# A nanobody against nitrate reductase, one mutant at a time

An arginine stands on a loop of the target, just ahead of a β-strand, with a glutamate and a histidine of the binder resting against it. The target is a nitrate reductase from Hyphomicrobiales, possibly a single domain of it, and the binder is a nanobody. All structures and outcomes here are computed predictions, with no assay behind them.

Target sequence: MGLLGAFRRRPPADAAARARVAETARRLGGFGPDVTLTVNEIVCADPACPGTETVILIMSPGARSRACKVAKPLDAVTEEDVAAALEG

Starting binder: DVQLVESGGGLVQPGGSLRLSCAASGFTFSSYIMGWFRQAPGKEREFIGAINESGGATWYAYSEKGRFTISRDNSKNTLYLQMNSLRPEDTAVYYCAAIKILSSGNFEIHYWGQGTLVTVSS

Computed backbone of the complex, before any changes:
């Protein structure tokens, strides 16, 4: 029996937050359906790093893939953060 | 010609470990950030982790925290991924990538490897 599974009240916030941020990035960046967008939280292992950050991976046919980084946990990412990351 | 060639994939039981290698040629390996990505059947390619040019800094997907370790050996032009405590959901094609950091702090992927299949199944 899973120790923590009985305590969950809703899906993990990161799943919904990933979808929200990916949709925001697609809209703001004008990305068509051929462009793959994935959103992950990452941790930097260095002592000097800010800890949990958000990465938006953008895979465009016929162009180099890129990863946009927002120095915030996924739940804290705003539309302005996404717009600024895409400008970079 | 640039080549990134992954190896070390295969069939492993749940709870097992694998070490993947990515051999690089055709570019200055030590001037690139190197990353690992994976793509499970029917899913989008996802970031696993990255390591800077010298090997002094690493980034990992939060979901893989503590299970995977990225390293590199610039004298051998080789990137590594040590995977422990493997689970069936780790089944995927694993890709290495050569990455440049932009002045904004974003990453641009210049080269992709061909991929190596990891299957975690009993």
């Amino acid at each position: 029996m899973g120790l923590l599974g009985a305590f969950r009240r809703r899906p993990p916030a990161d799943a919904a937050a990933r979808a929200r941020v990916a949709e925001t990035a697609r809209r703001l960046g004008g990305f068509g359906p051929d462009v793959t967008l994935t959103v992950n939280e990452i941790v930097c292992a260095d002592p000097a790093c800010p800890g949990t950050e958000t990465v938006i991976l953008i895979m465009s046919p016929g162009a180099r893939s890129r990863a946009c980084k927002v120095a915030k946990p996924l739940d804290a990412v705003t539309e302005e953060d996404v717009a600024a990351a895409l400008e970079g | 010609d640039v080549q990134l060639v992954e190896s070390g994939g295969g069939l492993v039981q749940p709870g097992g470990s694998l070490r993947l290698s990515c051999a690089a040629s055709g570019f200055t390996f030590s001037s690139y950030i190197m990353g690992w990505f994976r793509q499970a059947p029917g899913k989008e390619r996802e970031f696993i982790g990255a390591i800077n040019e010298s090997g002094g800094a690493t980034w990992y997907a939060y979901s893989e925290k503590g299970r995977f370790t990225i390293s590199r050996d610039n004298s051998k032009n080789t990137l590594y991924l040590q995977m422990n405590s493997l689970r069936p959901e780790d089944t995927a094609v694993y890709y290495c990538a050569a990455i440049k950091i932009l002045s904004s702090g974003n990453f641009e992927i210049h080269y992709w490897g061909q991929g190596t299949l990891v299957t975690v199944s009993s």

Residues are numbered sequentially along each chain, without an antibody numbering scheme. The arginine is target R64. Beside it, the binder's CDR3 makes backbone hydrogen bonds with target S65 and A67, while CDR2 and the adjoining framework pair with target E41, V43 and A45. Each mutant is made from, and compared with, the best design so far, called the template.

## F107E

Binder F107, in CDR3, lies against target A67 and shares a backbone hydrogen bond with it. The model says F107E weakens the interface, and the template stands. The mutant has no reliable pose, so its contacts are unknown. Plausibly, a charged group is a poor substitute for a ring that covers a nonpolar alanine.

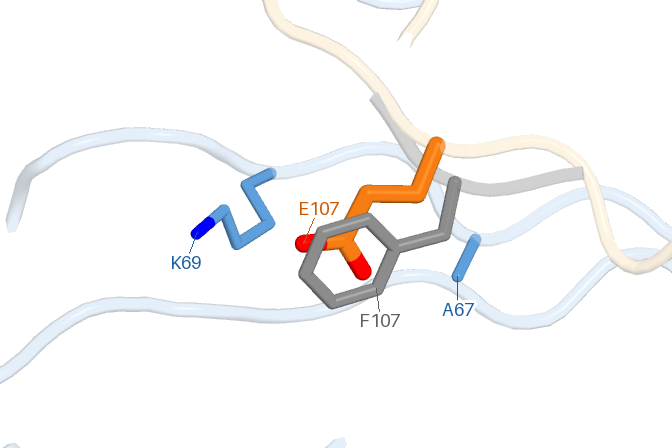
F107E beside target A67 and K69, with the old side chain in gray, the new one in orange and target residues in blue. The close-ups each come from a single predicted structure, whose polar contacts are dashed; the text follows the consensus of the predictions, so the two can differ.

## I109L

Further along CDR3, I109 pairs with the backbone of target S65 and rests on S65 and R66. Carrying I109L, the binder is predicted to be about unchanged in binding, so isoleucine stays. Leucine preserves these contacts and also reaches target L57, while binder Y62 and F107 pick up target R10 and K69, respectively. The extra contacts bring no clear benefit, and either aliphatic isomer seems to fit.

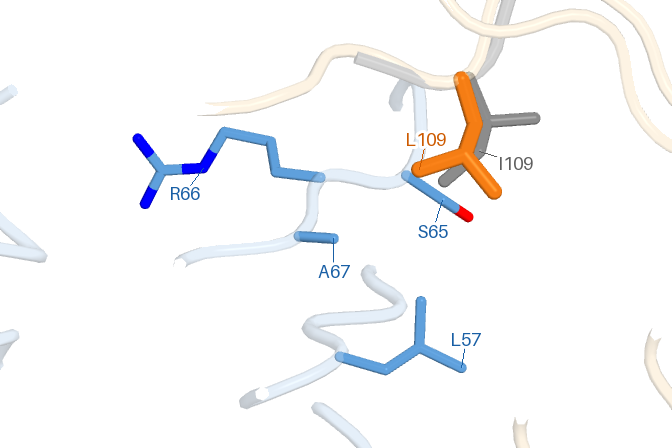
I109L with target L57, S65, R66 and A67.

## I109Q

This mutation puts a polar amide in place of the same isoleucine, over target S65 and R66. Predicted affinity is compromised, and the mutation is set aside. The complex can no longer be modelled with confidence. Since leucine is tolerated and glutamine is similar in size, polarity is the likely difficulty: an amide gives up water when buried and needs hydrogen bonds in return.

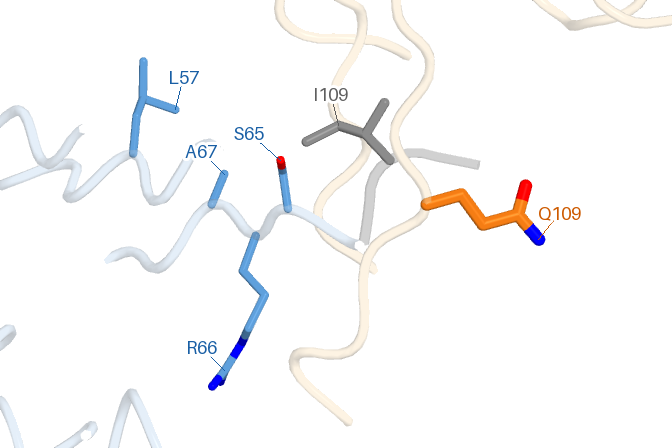
I109Q with target L57, S65, R66 and A67.

## H110Y

H110 of CDR3 leans on target R64. Judged against the template, the H110Y mutant's modelled hold is neither firmer nor looser, and histidine remains. Tyrosine also lies on R64, as aromatic rings often do on arginine. Binder S104 gains a hydrogen bond to the backbone of target G88, and binder W112 one to target S65, but I109 loses touch with target R66. These shifts may simply offset one another.

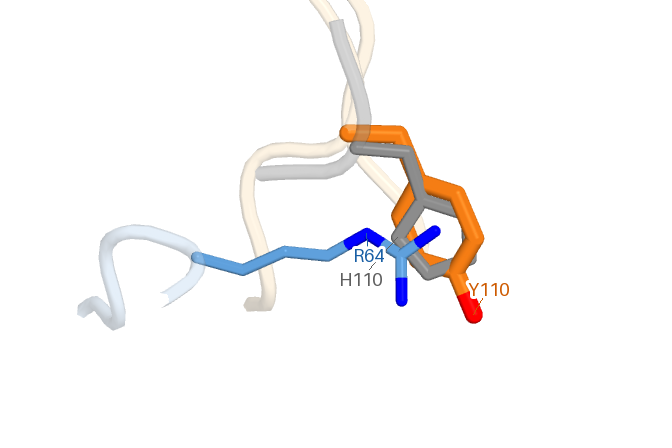
H110Y beside target R64.

## F107D

Aspartate now replaces the CDR3 phenylalanine that covers target A67. According to the prediction, F107D makes the binder worse at holding the target, and F107 is retained. Again no dependable pose emerges. Acids of both lengths fare poorly, which points to the added charge, the missing ring or both.

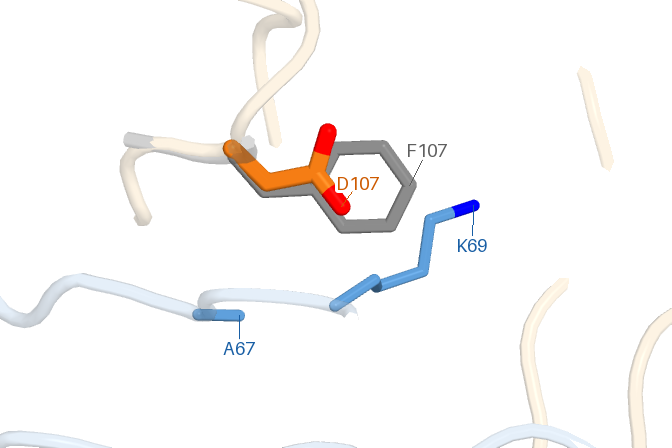
F107D beside target A67 and K69.

## G56V

G56, in the binder's CDR2, only grazes target D46. With G56V, the binder is expected to bind about as strongly as before, so the template keeps glycine. Valine finds no lasting contact with the target, suggesting that the added side chain sits outside the interface.

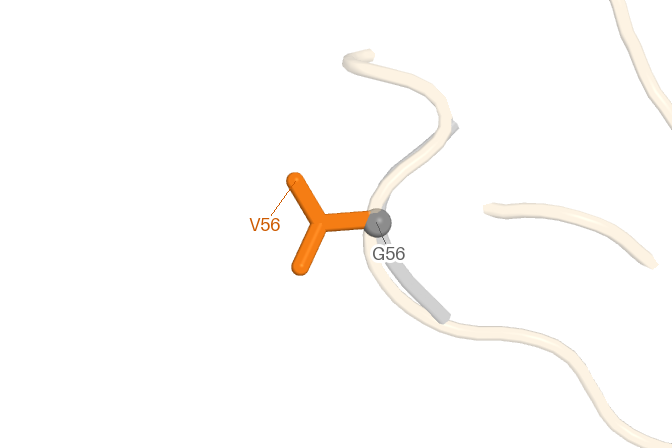
G56V, with no target residue near enough to be drawn.

## S104T

S104 of CDR3 touches G88, the final residue of the target chain. In the model, S104T leaves the interface intact without improving it, and it is not carried forward. Threonine meets the same G88. It retains the hydroxyl and adds a methyl group that apparently finds little to do.

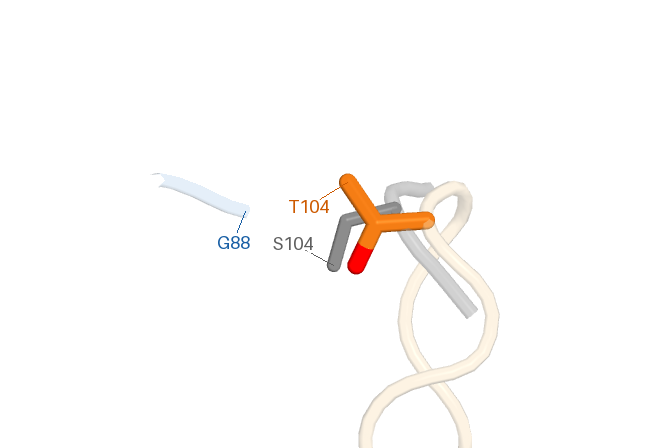
S104T beside target G88.

## G56L

A larger aliphatic side chain goes in where binder G56 brushes target D46. The computed binding of the G56L mutant is essentially that of the template, which stays as it is. Like valine, leucine makes no steady contact. The position seems to have room for bulk but no surface to reward it.

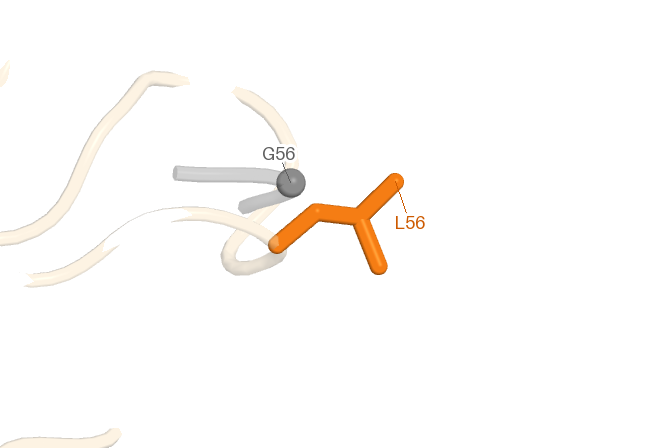
G56L, with no target residue within drawing range.

## F107E and H110W

Two CDR3 residues change together: F107, which lies on target A67, and H110, which lies on target R64. Predicted affinity for the pair is compromised, and neither mutation is kept. The pose is too uncertain to describe. F107E is harmful by itself and could account for the result. Tryptophan does not rescue it, but its own effect cannot be separated.

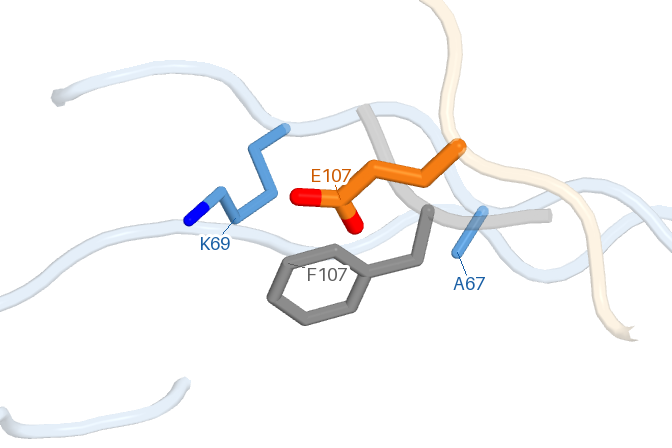
The F107E mutation of the double mutant, with target A67 and K69.

## H110L

Here the binder histidine against target R64 gives way to a side chain with no ring. The mutant's predicted hold is no firmer or looser than the template's, so H110 stays. Leucine still touches R64, and binder Y62, N106 and F107 gain contacts with target R10, A67 and V55, respectively. With histidine, tyrosine and leucine about equal, this contact seems not to depend on aromaticity.

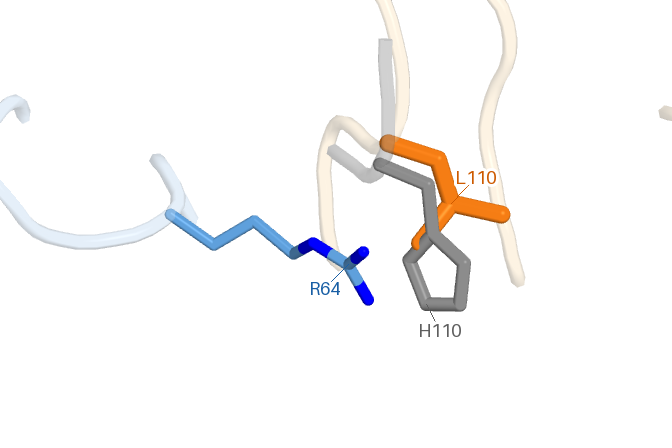
H110L beside target R64.

## E108R

E108 of CDR3 also sits against target R64, and this mutation reverses its charge. The prediction is that E108R leaves the binder worse at holding the target, so glutamate is retained. No trustworthy pose is obtained. Repulsion is the natural inference, since a positive side chain now faces R64, with target R66 close by.

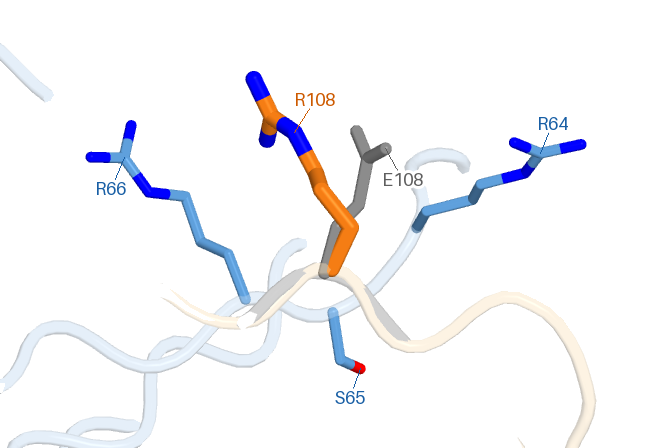
E108R with target R64, S65 and R66.

## A57T

A57, in CDR2, makes only glancing contact with target D46. With A57T, the binder is predicted to bind more strongly, and this mutant becomes the template. Threonine lightly touches target C44 and C49 as well as D46. Such faint contacts do not explain the gain, although a hydroxyl may suit this partly exposed edge or help settle the binder's loop.

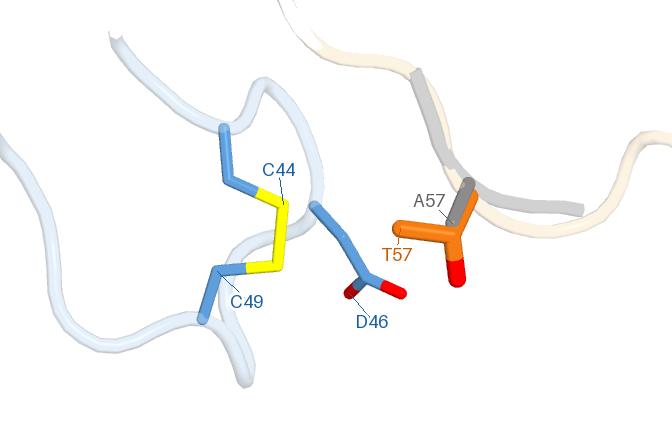
A57T with target C44, D46 and C49.

## W59S and G105E

W59 of CDR2 covers target I42 and C44, while G105 of CDR3 just reaches target K69. Together, the model says, W59S and G105E weaken the interface, and both are left behind.

Serine merely skims target I42, V43 and C44. E105 rests on K69 and pairs with its backbone. Binder N106 trades its contacts with target C68 and K69 for a hydrogen bond to R66, and binder S104 leaves target G88. Binder E108 gains a salt bridge with target R64, and W112 a hydrogen bond to target S65. Losing tryptophan's broad hydrophobic face probably outweighs the new polar contacts, though neither mutation is tested alone.

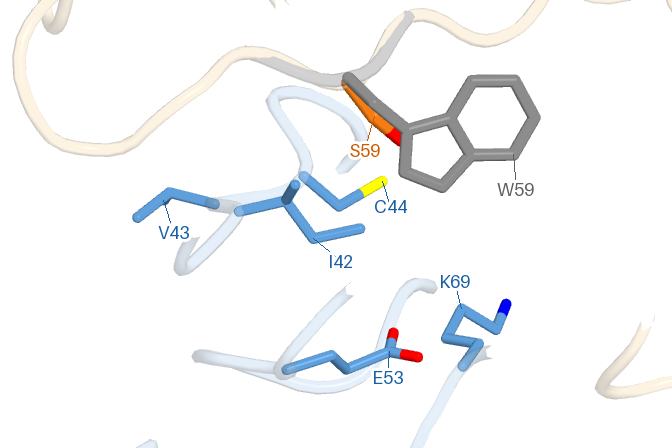
The W59S mutation of the double mutant, with target I42, V43, C44, E53 and K69.

## G105I

The CDR3 glycine that grazes target K69 now changes by itself, to isoleucine. Carrying G105I, the binder is improved in predicted binding, and the mutation joins A57T in the template. I105 forms a backbone hydrogen bond with K69 and lies against target K69 and G88. Once more, binder S104 leaves G88, and N106 moves from target C68 and K69 to R66. Glycine is flexible, whereas β-branched residues favor an extended backbone, so isoleucine may help lengthen the pairing between CDR3 and the target strand.

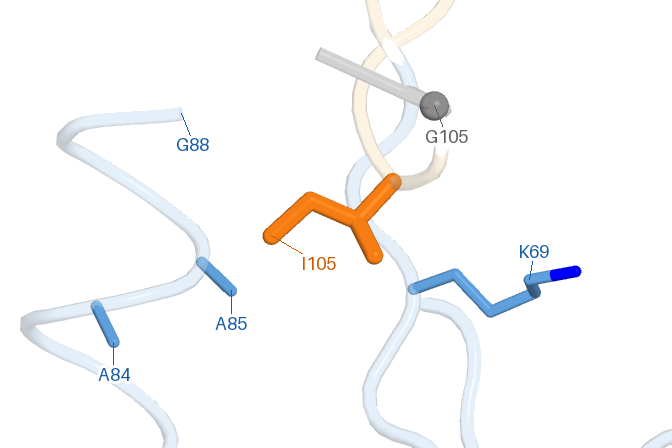
G105I with target K69, A84, A85 and G88.

## T57S

In the current template, T57 of CDR2 lightly touches target C44 and D46. Predicted affinity for T57S is essentially unaltered, and threonine stays. Serine brushes only D46, so the methyl group and the touch on C44 appear dispensable. The hydroxyl, which both residues have and alanine lacks, may be the useful feature, though no hydrogen bond from it to the target is seen.

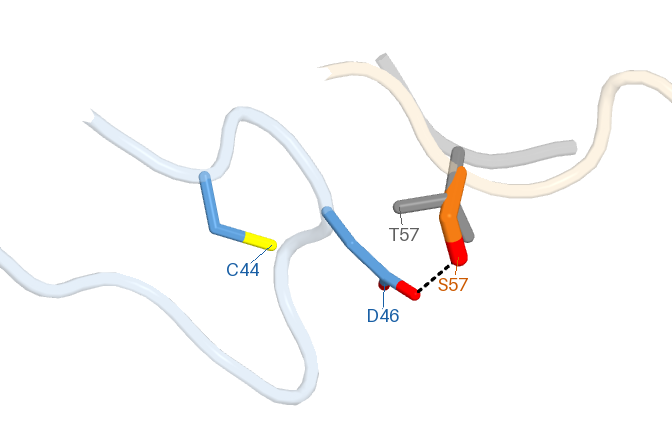
T57S with target C44 and D46.

## F107V

Binder F107 now spans target A67 and K69, still paired with the backbone of A67. Against the template, the F107V mutant's computed hold is looser, so phenylalanine remains. Valine keeps the hydrogen bond and the contact with A67 but falls short of K69. Since an uncharged replacement also loses ground, the large ring itself probably matters, which fits the results with both acids.

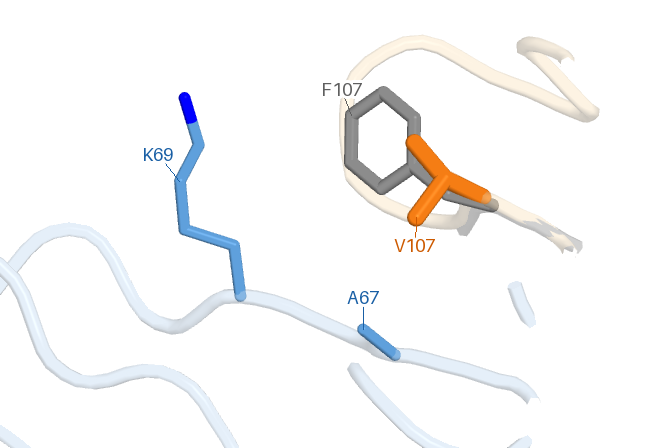
F107V beside target A67 and K69.

## I105R and N106R

In CDR3, I105 pairs with the backbone of target K69 and touches K69 and G88. Its neighbor N106 hydrogen-bonds to target R66 and the backbone of A85. According to the prediction, I105R with N106R makes the binder better at holding the target, and both enter the template.

R105 preserves the backbone bond to K69 and lies along A84 and A85 of the target helix, while R106 meets G88. Long, positive side chains may suit this region, where a helix ends in free carbonyls near the acidic E87 and the chain terminus. The credit belongs to the pair, as neither arginine is tried separately.

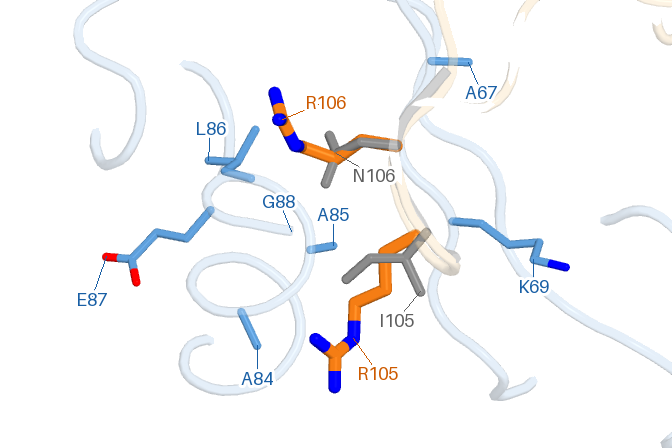
I105R and N106R with target A67, K69 and A84 through G88.

## I101A

I101 belongs to CDR3 but has no persistent contact with the target. Shortened by I101A, the binder is expected to bind more strongly, and this mutant becomes the template. Alanine makes no steady contact either, so the contacts offer no explanation. An indirect effect on the shape of the loop is possible.

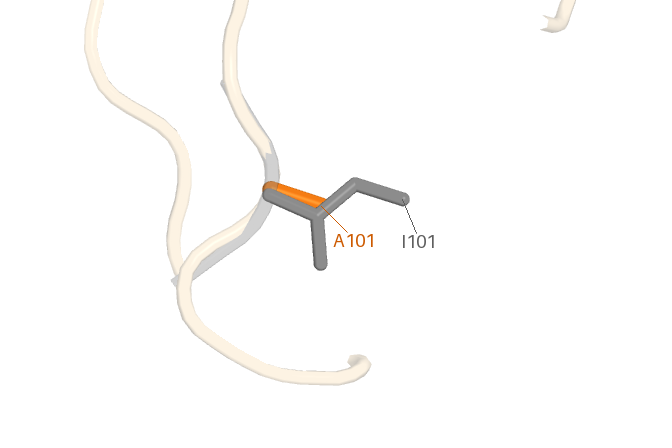
I101A, with no target residue close enough to appear.

## G56Y

An aromatic ring replaces the CDR2 glycine that skims target D46. The modelled interface is about as strong with G56Y as without it, and the template is unchanged. Tyrosine does not settle on the target, and binder R106 loses a contact with target E87 at no evident cost. As with valine and leucine, the side chain probably lies clear of the binding surface.

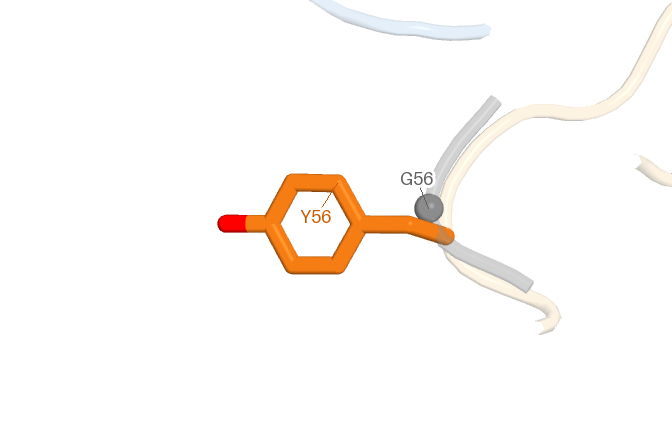
G56Y, with no target residue near enough to be shown.

## The resulting design

The best design of the series carries A57T, I101A, G105R and N106R relative to the starting binder. It is predicted to bind far better than the start, and its interface is modelled with confidence.

Final binder: DVQLVESGGGLVQPGGSLRLSCAASGFTFSSYIMGWFRQAPGKEREFIGAINESGGTTWYAYSEKGRFTISRDNSKNTLYLQMNSLRPEDTAVYYCAAIKALSSRRFEIHYWGQGTLVTVSS

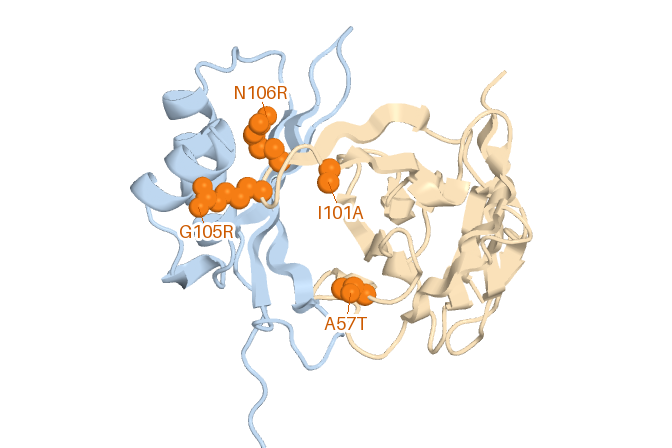
The whole final complex, with the target in pale blue, the binder in pale orange and the side chains that differ from the start as orange spheres.

## What this target wants from a binder

The predictions favor a binder that pairs its backbone with two stretches of the target. Binder T58, Y60 and Y62 bond to target A45, V43 and E41, and binder R105, F107 and I109 bond to target K69, A67 and S65. Aromatic side chains cover the nearby hydrophobic surface, with binder F37 on target L57, F47 on I42, and W59 on I42 and C44. Of those three, only W59 is mutated, and only in a double mutant.

In CDR3, the preferred side chains are a large nonpolar ring at 107, an acid at 108 for a salt bridge with target R64, and an aliphatic residue at 109. Isoleucine is favored over glycine at 105, and arginines at 105 and 106 together do better still against the end of the target helix. A small hydroxyl-bearing residue at binder position 57 and alanine at 101 are also favored, for reasons the contacts leave open. Binder positions 56, 104 and 110 accept the single mutations tried without clear gain.

The predictions argue against an acid or a small side chain at 107, a positive charge at 108, a polar amide at 109 and, less certainly, the loss of tryptophan at 59.